Tuning a minibinder against the RRM domain of yeast YRA1

The starting design is a helical minibinder of 91 residues that lays its third helix, supported by its fourth, against the RRM domain of the RNA annealing protein YRA1 from Saccharomyces cerevisiae.

Target sequence: VKVNVEGLPRDIKQDAVREFFASQVGGVQRVLLSYNERGQSTGMANITFKNGELARRAVERFNGSPIDGGRSRLRLNLIVD

Starting binder sequence: MSRREREERRTLREFEEMLREAEEAGRDSPELREIVRRLREAPLSVEQKRQFVFMFRLVVAAMMYASGLSPRAAAREALKVLGKYLNRIMQ

Predicted structure:
């Protein structure tokens, strides 16, 4: 079950994003950070969790989390087929 | 001074600030003090330090926002996450 994450700082690497969700939620199967044609992060990632319970927990706990000193917020949304 | 050099100096400053905050938050815990010691002594690149700063700040924000923890309690949780990440990259 996939979650779309937006609002990540653009200099953050995929392995750091993976570790955050692995440690805070668990059951992370895949993290795919999006990059533009210049190889720069777009601040968006797709996270695949083992099941829907973990995915919903991630959204519930972390959607709207303030980042960058409160200037912006993470946005997490379940990806529905 | 180039943009890259300014960003690197900023990252080094932020990393030191992170360590000071984490050290104060975890001073009562031998486990947490050990994590801080390892972070100070590890041969981390500037890029790696940036990832630690990001992770620390994100976990702190999430714990305060989502879980209502005090800044100190949030920093302690964030430090535990950094310890796990450090273990993975220092293999």
């Amino acid at each position: 079950v996939k979650v779309n994450v937006e609002g990540l700082p653009r200099d953050i690497k995929q392995d750091a994003v993976r570790e955050f969700f692995a440690s805070q939620v668990g059951g992370v199967q895949r993290v795919l950070l999006s990059y533009n044609e210049r190889g720069q992060s777009t601040g968006m990632a797709n996270i695949t969790f083992k099941n829907g319970e973990l995915a919903r927990r991630a959204v519930e706990r972390f959607n709207g989390s303030p980042i960058d000193g409160g200037r912006s917020r993470l946005r997490l949304n379940l990806i529905v087929d | 001074m180039s943009r890259r050099e300014r960003e690197e100096r900023r990252t080094l400053r932020e990393f030191e600030e992170m360590l000071r905050e984490a050290e104060e938050a975890g001073r009562d815990s031998p486990e947490l003090r050990e994590i801080v010691r390892r972070l100070r002594e590890a041969p981390l690149s500037v890029e790696q330090k940036r990832q630690f700063v990001f992770m620390f700040r994100l976990v702190v924000a999430a714990m305060m926002y989502a879980s209502g923890l005090s800044p100190r309690a949030a920093a302690r949780e964030a430090l535990k996450v950094l310890g796990k990440y450090l273990n993975r990259i220092m293999q």

Along helix 3, binder E47, R50 and Q51 meet the target loop around D11 and K13. Binder F54, M55, L58 and V59 cover a largely nonpolar patch that includes target P9, I12, A16 and F20, while the far end of the helix lies along target R61 to P66. From helix 4, binder V81, Y85 and R88 reach the target helix bearing D15, E19 and S23.

All structures and outcomes here are computed predictions about the interface, not measurements. Each mutant is made from the running best, initially the starting design, and every mutation is in the binder.

1. Is the Q51->K, M55->Y, K84->V mutant a gain or a loss for binding, in your view? Prediction: Seemingly a loss. The mutant cannot be placed reliably on the target. Binder Q51 normally hydrogen-bonds to the backbone of target D11 and K13, and lysine may fit poorly beside that positive K13. Tyrosine might also crowd target A16 and E19, but the effects cannot be separated.

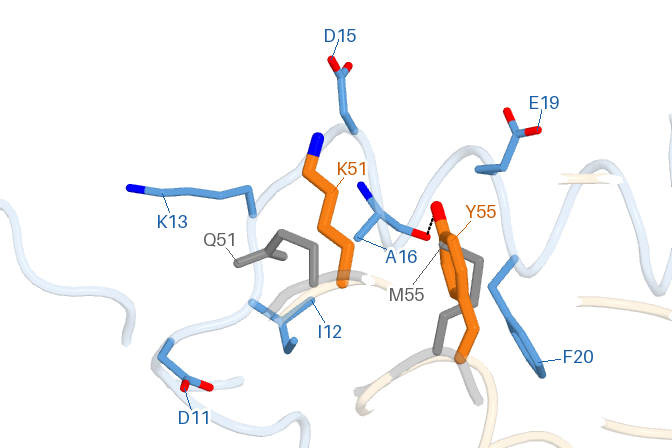
Q51->K and M55->Y near target D11, K13, A16 and E19, with old side chains gray, new ones orange and target residues blue. Dashes in these pictures mark polar contacts in a single prediction; the text counts only contacts that most of the models share.

2. Is this binder improved by Q51->D, A66->Y and S67->Q? Prediction: It appears not; modelled binding worsens. No dependable bound arrangement emerges. Aspartate lacks the reach and the amide of binder Q51, and the other two mutations add bulk beside target R61; either change could contribute.

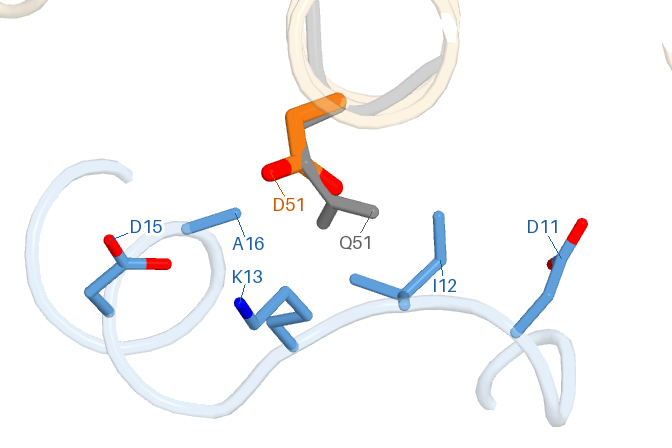
Q51->D, laid onto the starting design's pose, near target D11, I12 and K13.

3. Does Y85->K make this a better binder? Prediction: No, a worse one. Binder Y85 hydrogen-bonds to target D15 and rests against A16 and E19. The mutant's placement is uncertain, but a flexible positive side chain apparently cannot replace the ring here, despite the acidic neighbours.

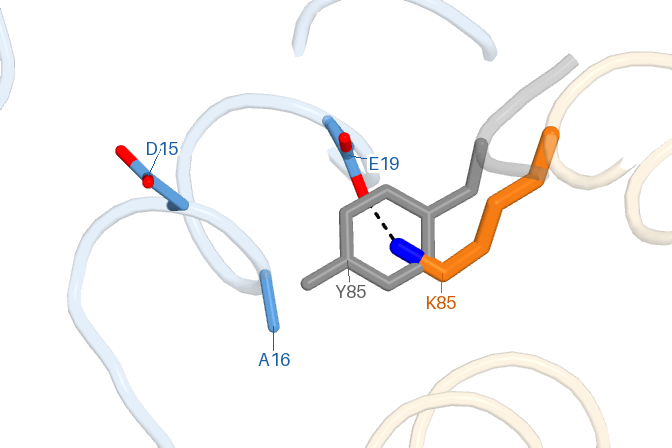
Y85->K beside target D15, A16 and E19.

4. Compared with the running best, does the E47->V, Q51->F, V81->M version have improved binding? Prediction: No, computed binding declines. Valine cannot keep binder E47's salt bridge to target K13, nor can phenylalanine make Q51's hydrogen bonds, and methionine needs more room at target S23. Without a trustworthy complex, these remain possible causes.

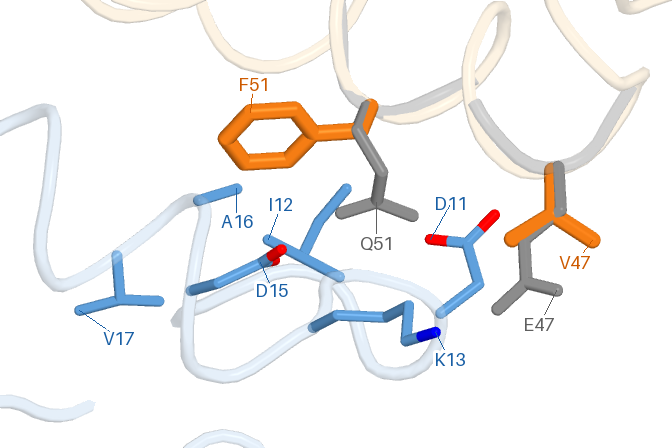
Q51->F and E47->V, laid onto the starting design's pose, near target D11, K13 and A16.

5. Do M55->K, A62->T and A66->S bring about stronger binding? Prediction: No, binding is expected to weaken. All three put polar groups where nonpolar side chains met the target, at its A16 and E19, F62 and R61 respectively. Burying such groups may be costly, though the new contacts are too uncertain to tell.

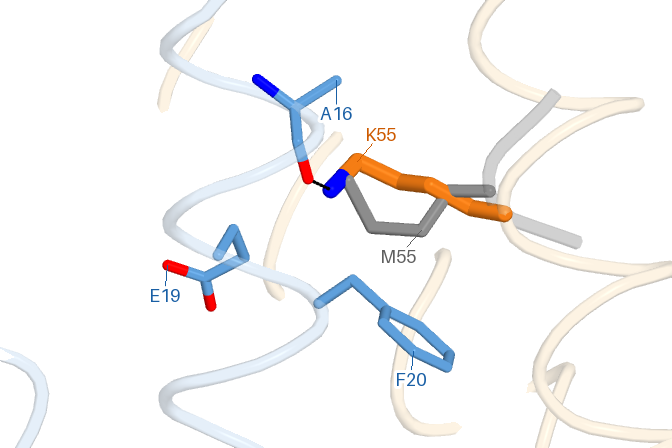
M55->K beside target A16, E19 and F20.

6. Would you call F54->R a gain or a loss for binding? Prediction: Seemingly a large gain, and this mutant becomes the running best. Arginine keeps the ring's contacts with target P9 and I12 and adds a salt bridge to D11. Its long stem and charged tip probably suit a loop that is partly nonpolar and partly acidic. Further along, binder A61 shifts from target P66 to I67, and binder A62 and A66 pick up target F20 and F62 respectively.

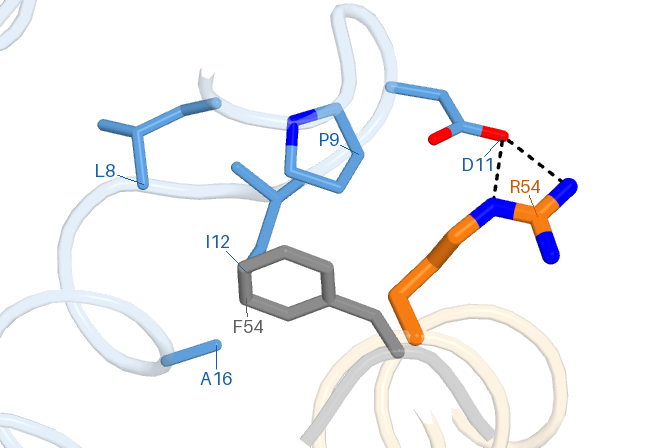
F54->R beside target P9, D11 and I12.

7. Is this binder improved by M55->L? Prediction: It appears so, by a wide margin, and L55 joins R54 in the running best. The side chain stays against target E19 but trades A16 for F20. Leucine's branched end likely fits well against that aromatic ring.

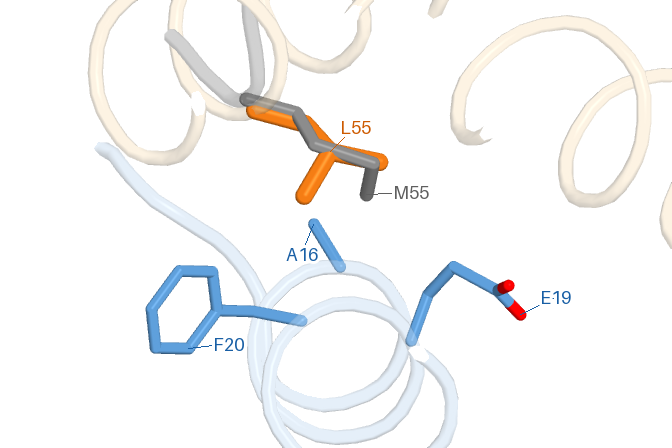
M55->L beside target A16, E19 and F20.

8. Does R54->K make this a better binder? Prediction: No, a worse one. Lysine retains the salt bridge to target D11 and the contact with I12, but loses P9. Charge alone thus seems insufficient, and arginine's broader tip may cover the loop better.

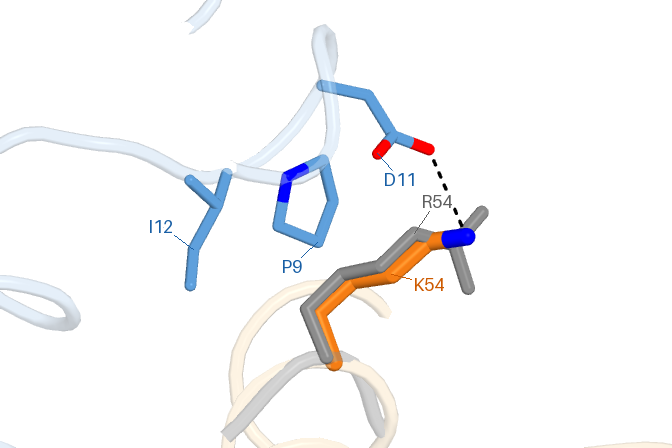
R54->K beside target P9, D11 and I12.

9. Against the running best, does the Q51->D, A61->Y, Y65->Q version have improved binding? Prediction: No, modelled binding declines sharply. Binder D51 keeps the backbone hydrogen bond to target K13 but not to D11. Binder Q65 gives up the tyrosine's hold on target G64, S65 and P66, while Y61 still meets target I67. Losses at both ends of the helix plausibly add up.

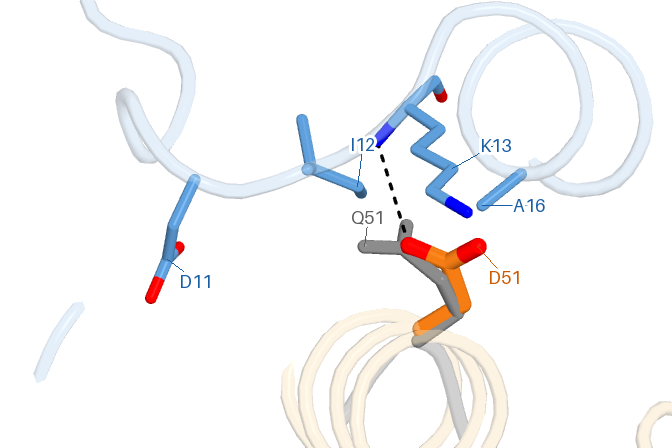
Q51->D beside target D11, I12, K13 and A16.

10. Does L55->V bring about stronger binding than that of the running best? Prediction: No, computed binding weakens. Valine touches target A16 instead of E19 and F20. It is probably too short, and together with the methionine result this suggests that reaching F20 is what matters.

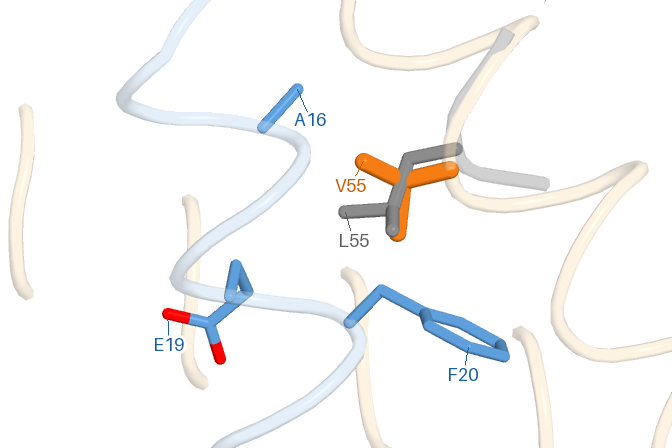
L55->V beside target A16, E19 and F20.

11. Is the R54->L, L58->I, S67->E mutant a gain or a loss? Prediction: Seemingly neither; a wash, so the running best stands. Binder L54 still covers target P9, D11 and I12 but forms no salt bridge, while binder E67 gains one with target R61. Binder I58 keeps target F20 and exchanges L74 for P9. Gains and losses may cancel.

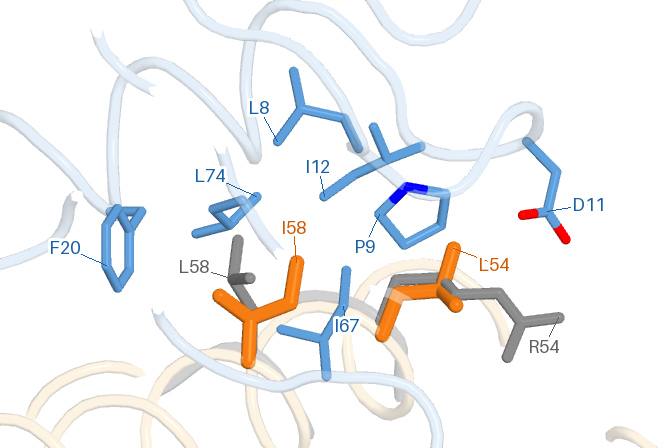
R54->L and L58->I near target P9, D11, I12, F20 and L74.

12. Is this binder improved by M63->Y? Prediction: It appears not; little changes, and M63 stays. Methionine only grazes target Q24 and R61, whereas tyrosine settles against Q24. Perhaps offsetting this, binder Y65 loses target G64 and S65, and binder A66 loses target F62.

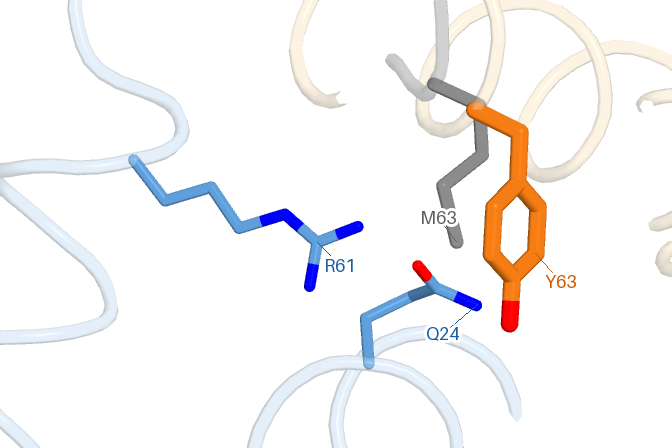
M63->Y near target Q24 and R61.

13. Does Y85->L make this a better binder? Prediction: No, it is much the same, and Y85 stays. Leucine drops the hydrogen bond to target D15 and merely brushes D15 and E19, while binder L55 gains target A16. That bond seems dispensable here, although lysine at this position hurt the starting design.

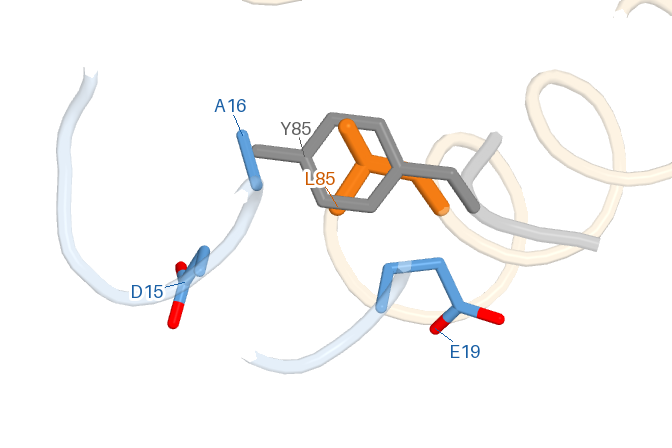
Y85->L beside target D15, A16 and E19.

14. Compared with the running best, does the M63->A version have improved binding? Prediction: No, expected binding is on a par, and the mutation is not kept. Alanine makes no lasting target contact, but methionine was only marginally involved, so there was probably little to lose.

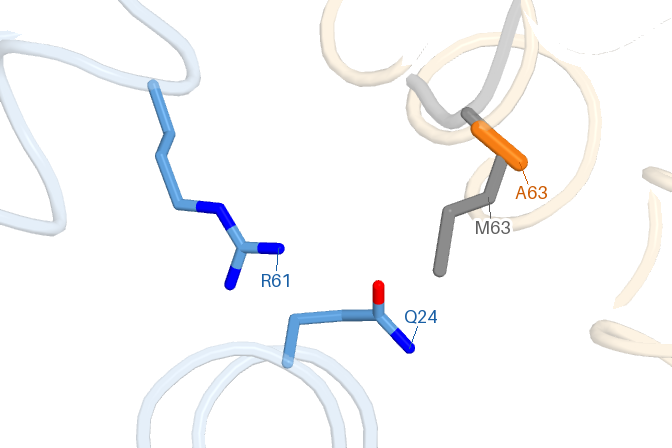
M63->A near target Q24 and R61.

15. Do L58->M, A61->M and V81->N bring about stronger binding? Prediction: No, modelled binding weakens. Binder M58 keeps target F20 and swaps L74 for P9 and I12, and binder M61 meets target P66 instead of I67. Binder N81 hydrogen-bonds to target E19, S23 and Q24, where valine simply leaned on S23. These contacts look favorable and do not explain the decline.

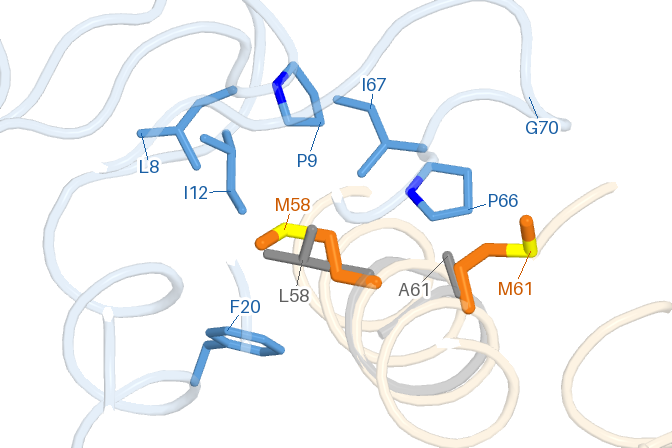
L58->M and A61->M near target P9, I12, F20, P66 and I67.

16. In your view, is the R33->A, A62->G, M63->V mutant a gain or a loss? Prediction: Seemingly a gain, and all three mutations enter the running best. Binder position 33, on helix 2, has no steady hold on the target before or after. Glycine loosens the alanine's contacts with target F20 and F62, and binder V63 remains peripheral. Elsewhere, binder Y65 gains target N63, and binder E77 hydrogen-bonds to target Q24. Smaller side chains may let the helices settle differently, but no single mutation can take the credit.

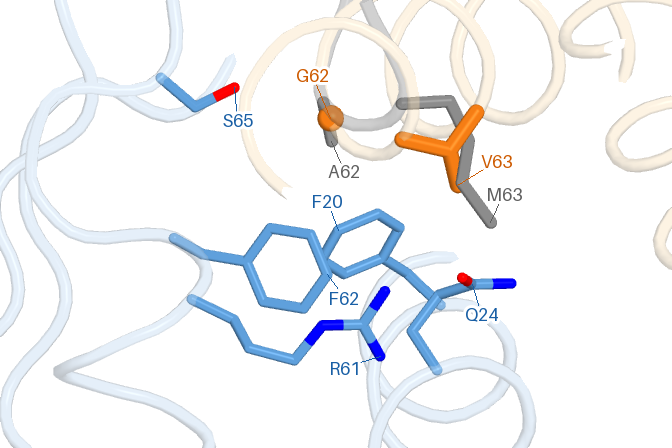
A62->G and M63->V near target F20, Q24, F62 and S65.

17. Is this binder improved by Y65->F? Prediction: It appears not; computed binding is about the same, and Y65 stays. Phenylalanine loses the hydrogen bond to the backbone of target N63 but still lies along N63 to P66 and adds F62. The ring seems to matter more than its hydroxyl.

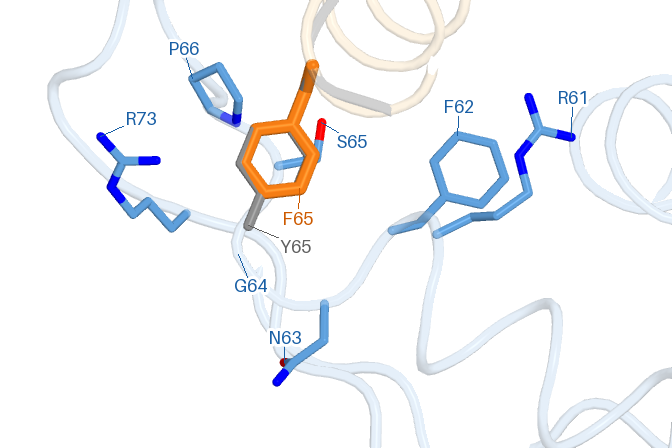
Y65->F along target F62, N63, G64, S65 and P66.

18. Do R50->E, A66->V and E77->H make this a better binder? Prediction: No, a worse one. Binder V66 still meets target R61 and F62, and binder H77 keeps the hydrogen bond to target Q24. Glutamate, however, puts a negative charge beside target D11, where arginine lay. Repulsion is a plausible but unisolated cause: binder R54 also loses target P9, and binder Y65 and S67 lose contacts with target N63 and R61, though binder E47 gains a salt bridge to target K13.

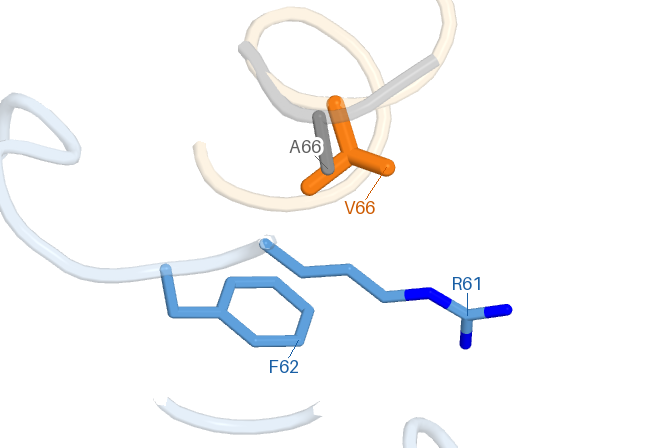
A66->V beside target R61 and F62.

The best design overall is mutant 16, which carries R33->A, F54->R, M55->L, A62->G and M63->V. It is predicted to bind far better than the starting design, with a confidently modelled interface.

Final binder sequence: MSRREREERRTLREFEEMLREAEEAGRDSPELAEIVRRLREAPLSVEQKRQFVRLFRLVVAGVMYASGLSPRAAAREALKVLGKYLNRIMQ

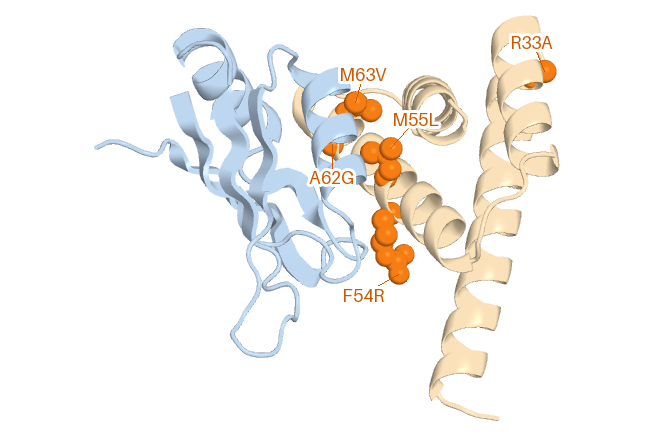
The final complex, with the target pale blue, the binder pale orange and side chains that differ from the start as orange spheres.

For this target, the predictions favor arginine at binder position 54, covering target P9 and I12 while pairing with D11, and leucine at 55, joining binder L58 and V59 on target F20. These two choices have the clearest support. Evidence from combined mutations also favors glutamine at 51, bonding to the target loop's backbone, and an aromatic ring at 65, lying along target N63 to P66. Small residues at binder 62 and 63 do well together with A33, although 63 alone is tolerant. On helix 4, binder E77, V81, Y85 and R88 line the target helix, and leucine can stand in at 85.

The predictions disfavor lysine at binder 54 or 85, valine at 55 and, less certainly, an acidic residue at 50 or 51 near target D11. They do not reward added contacts as such, and the clearest gains come from side chains that appear to match both the shape and the charge of the surface they cover.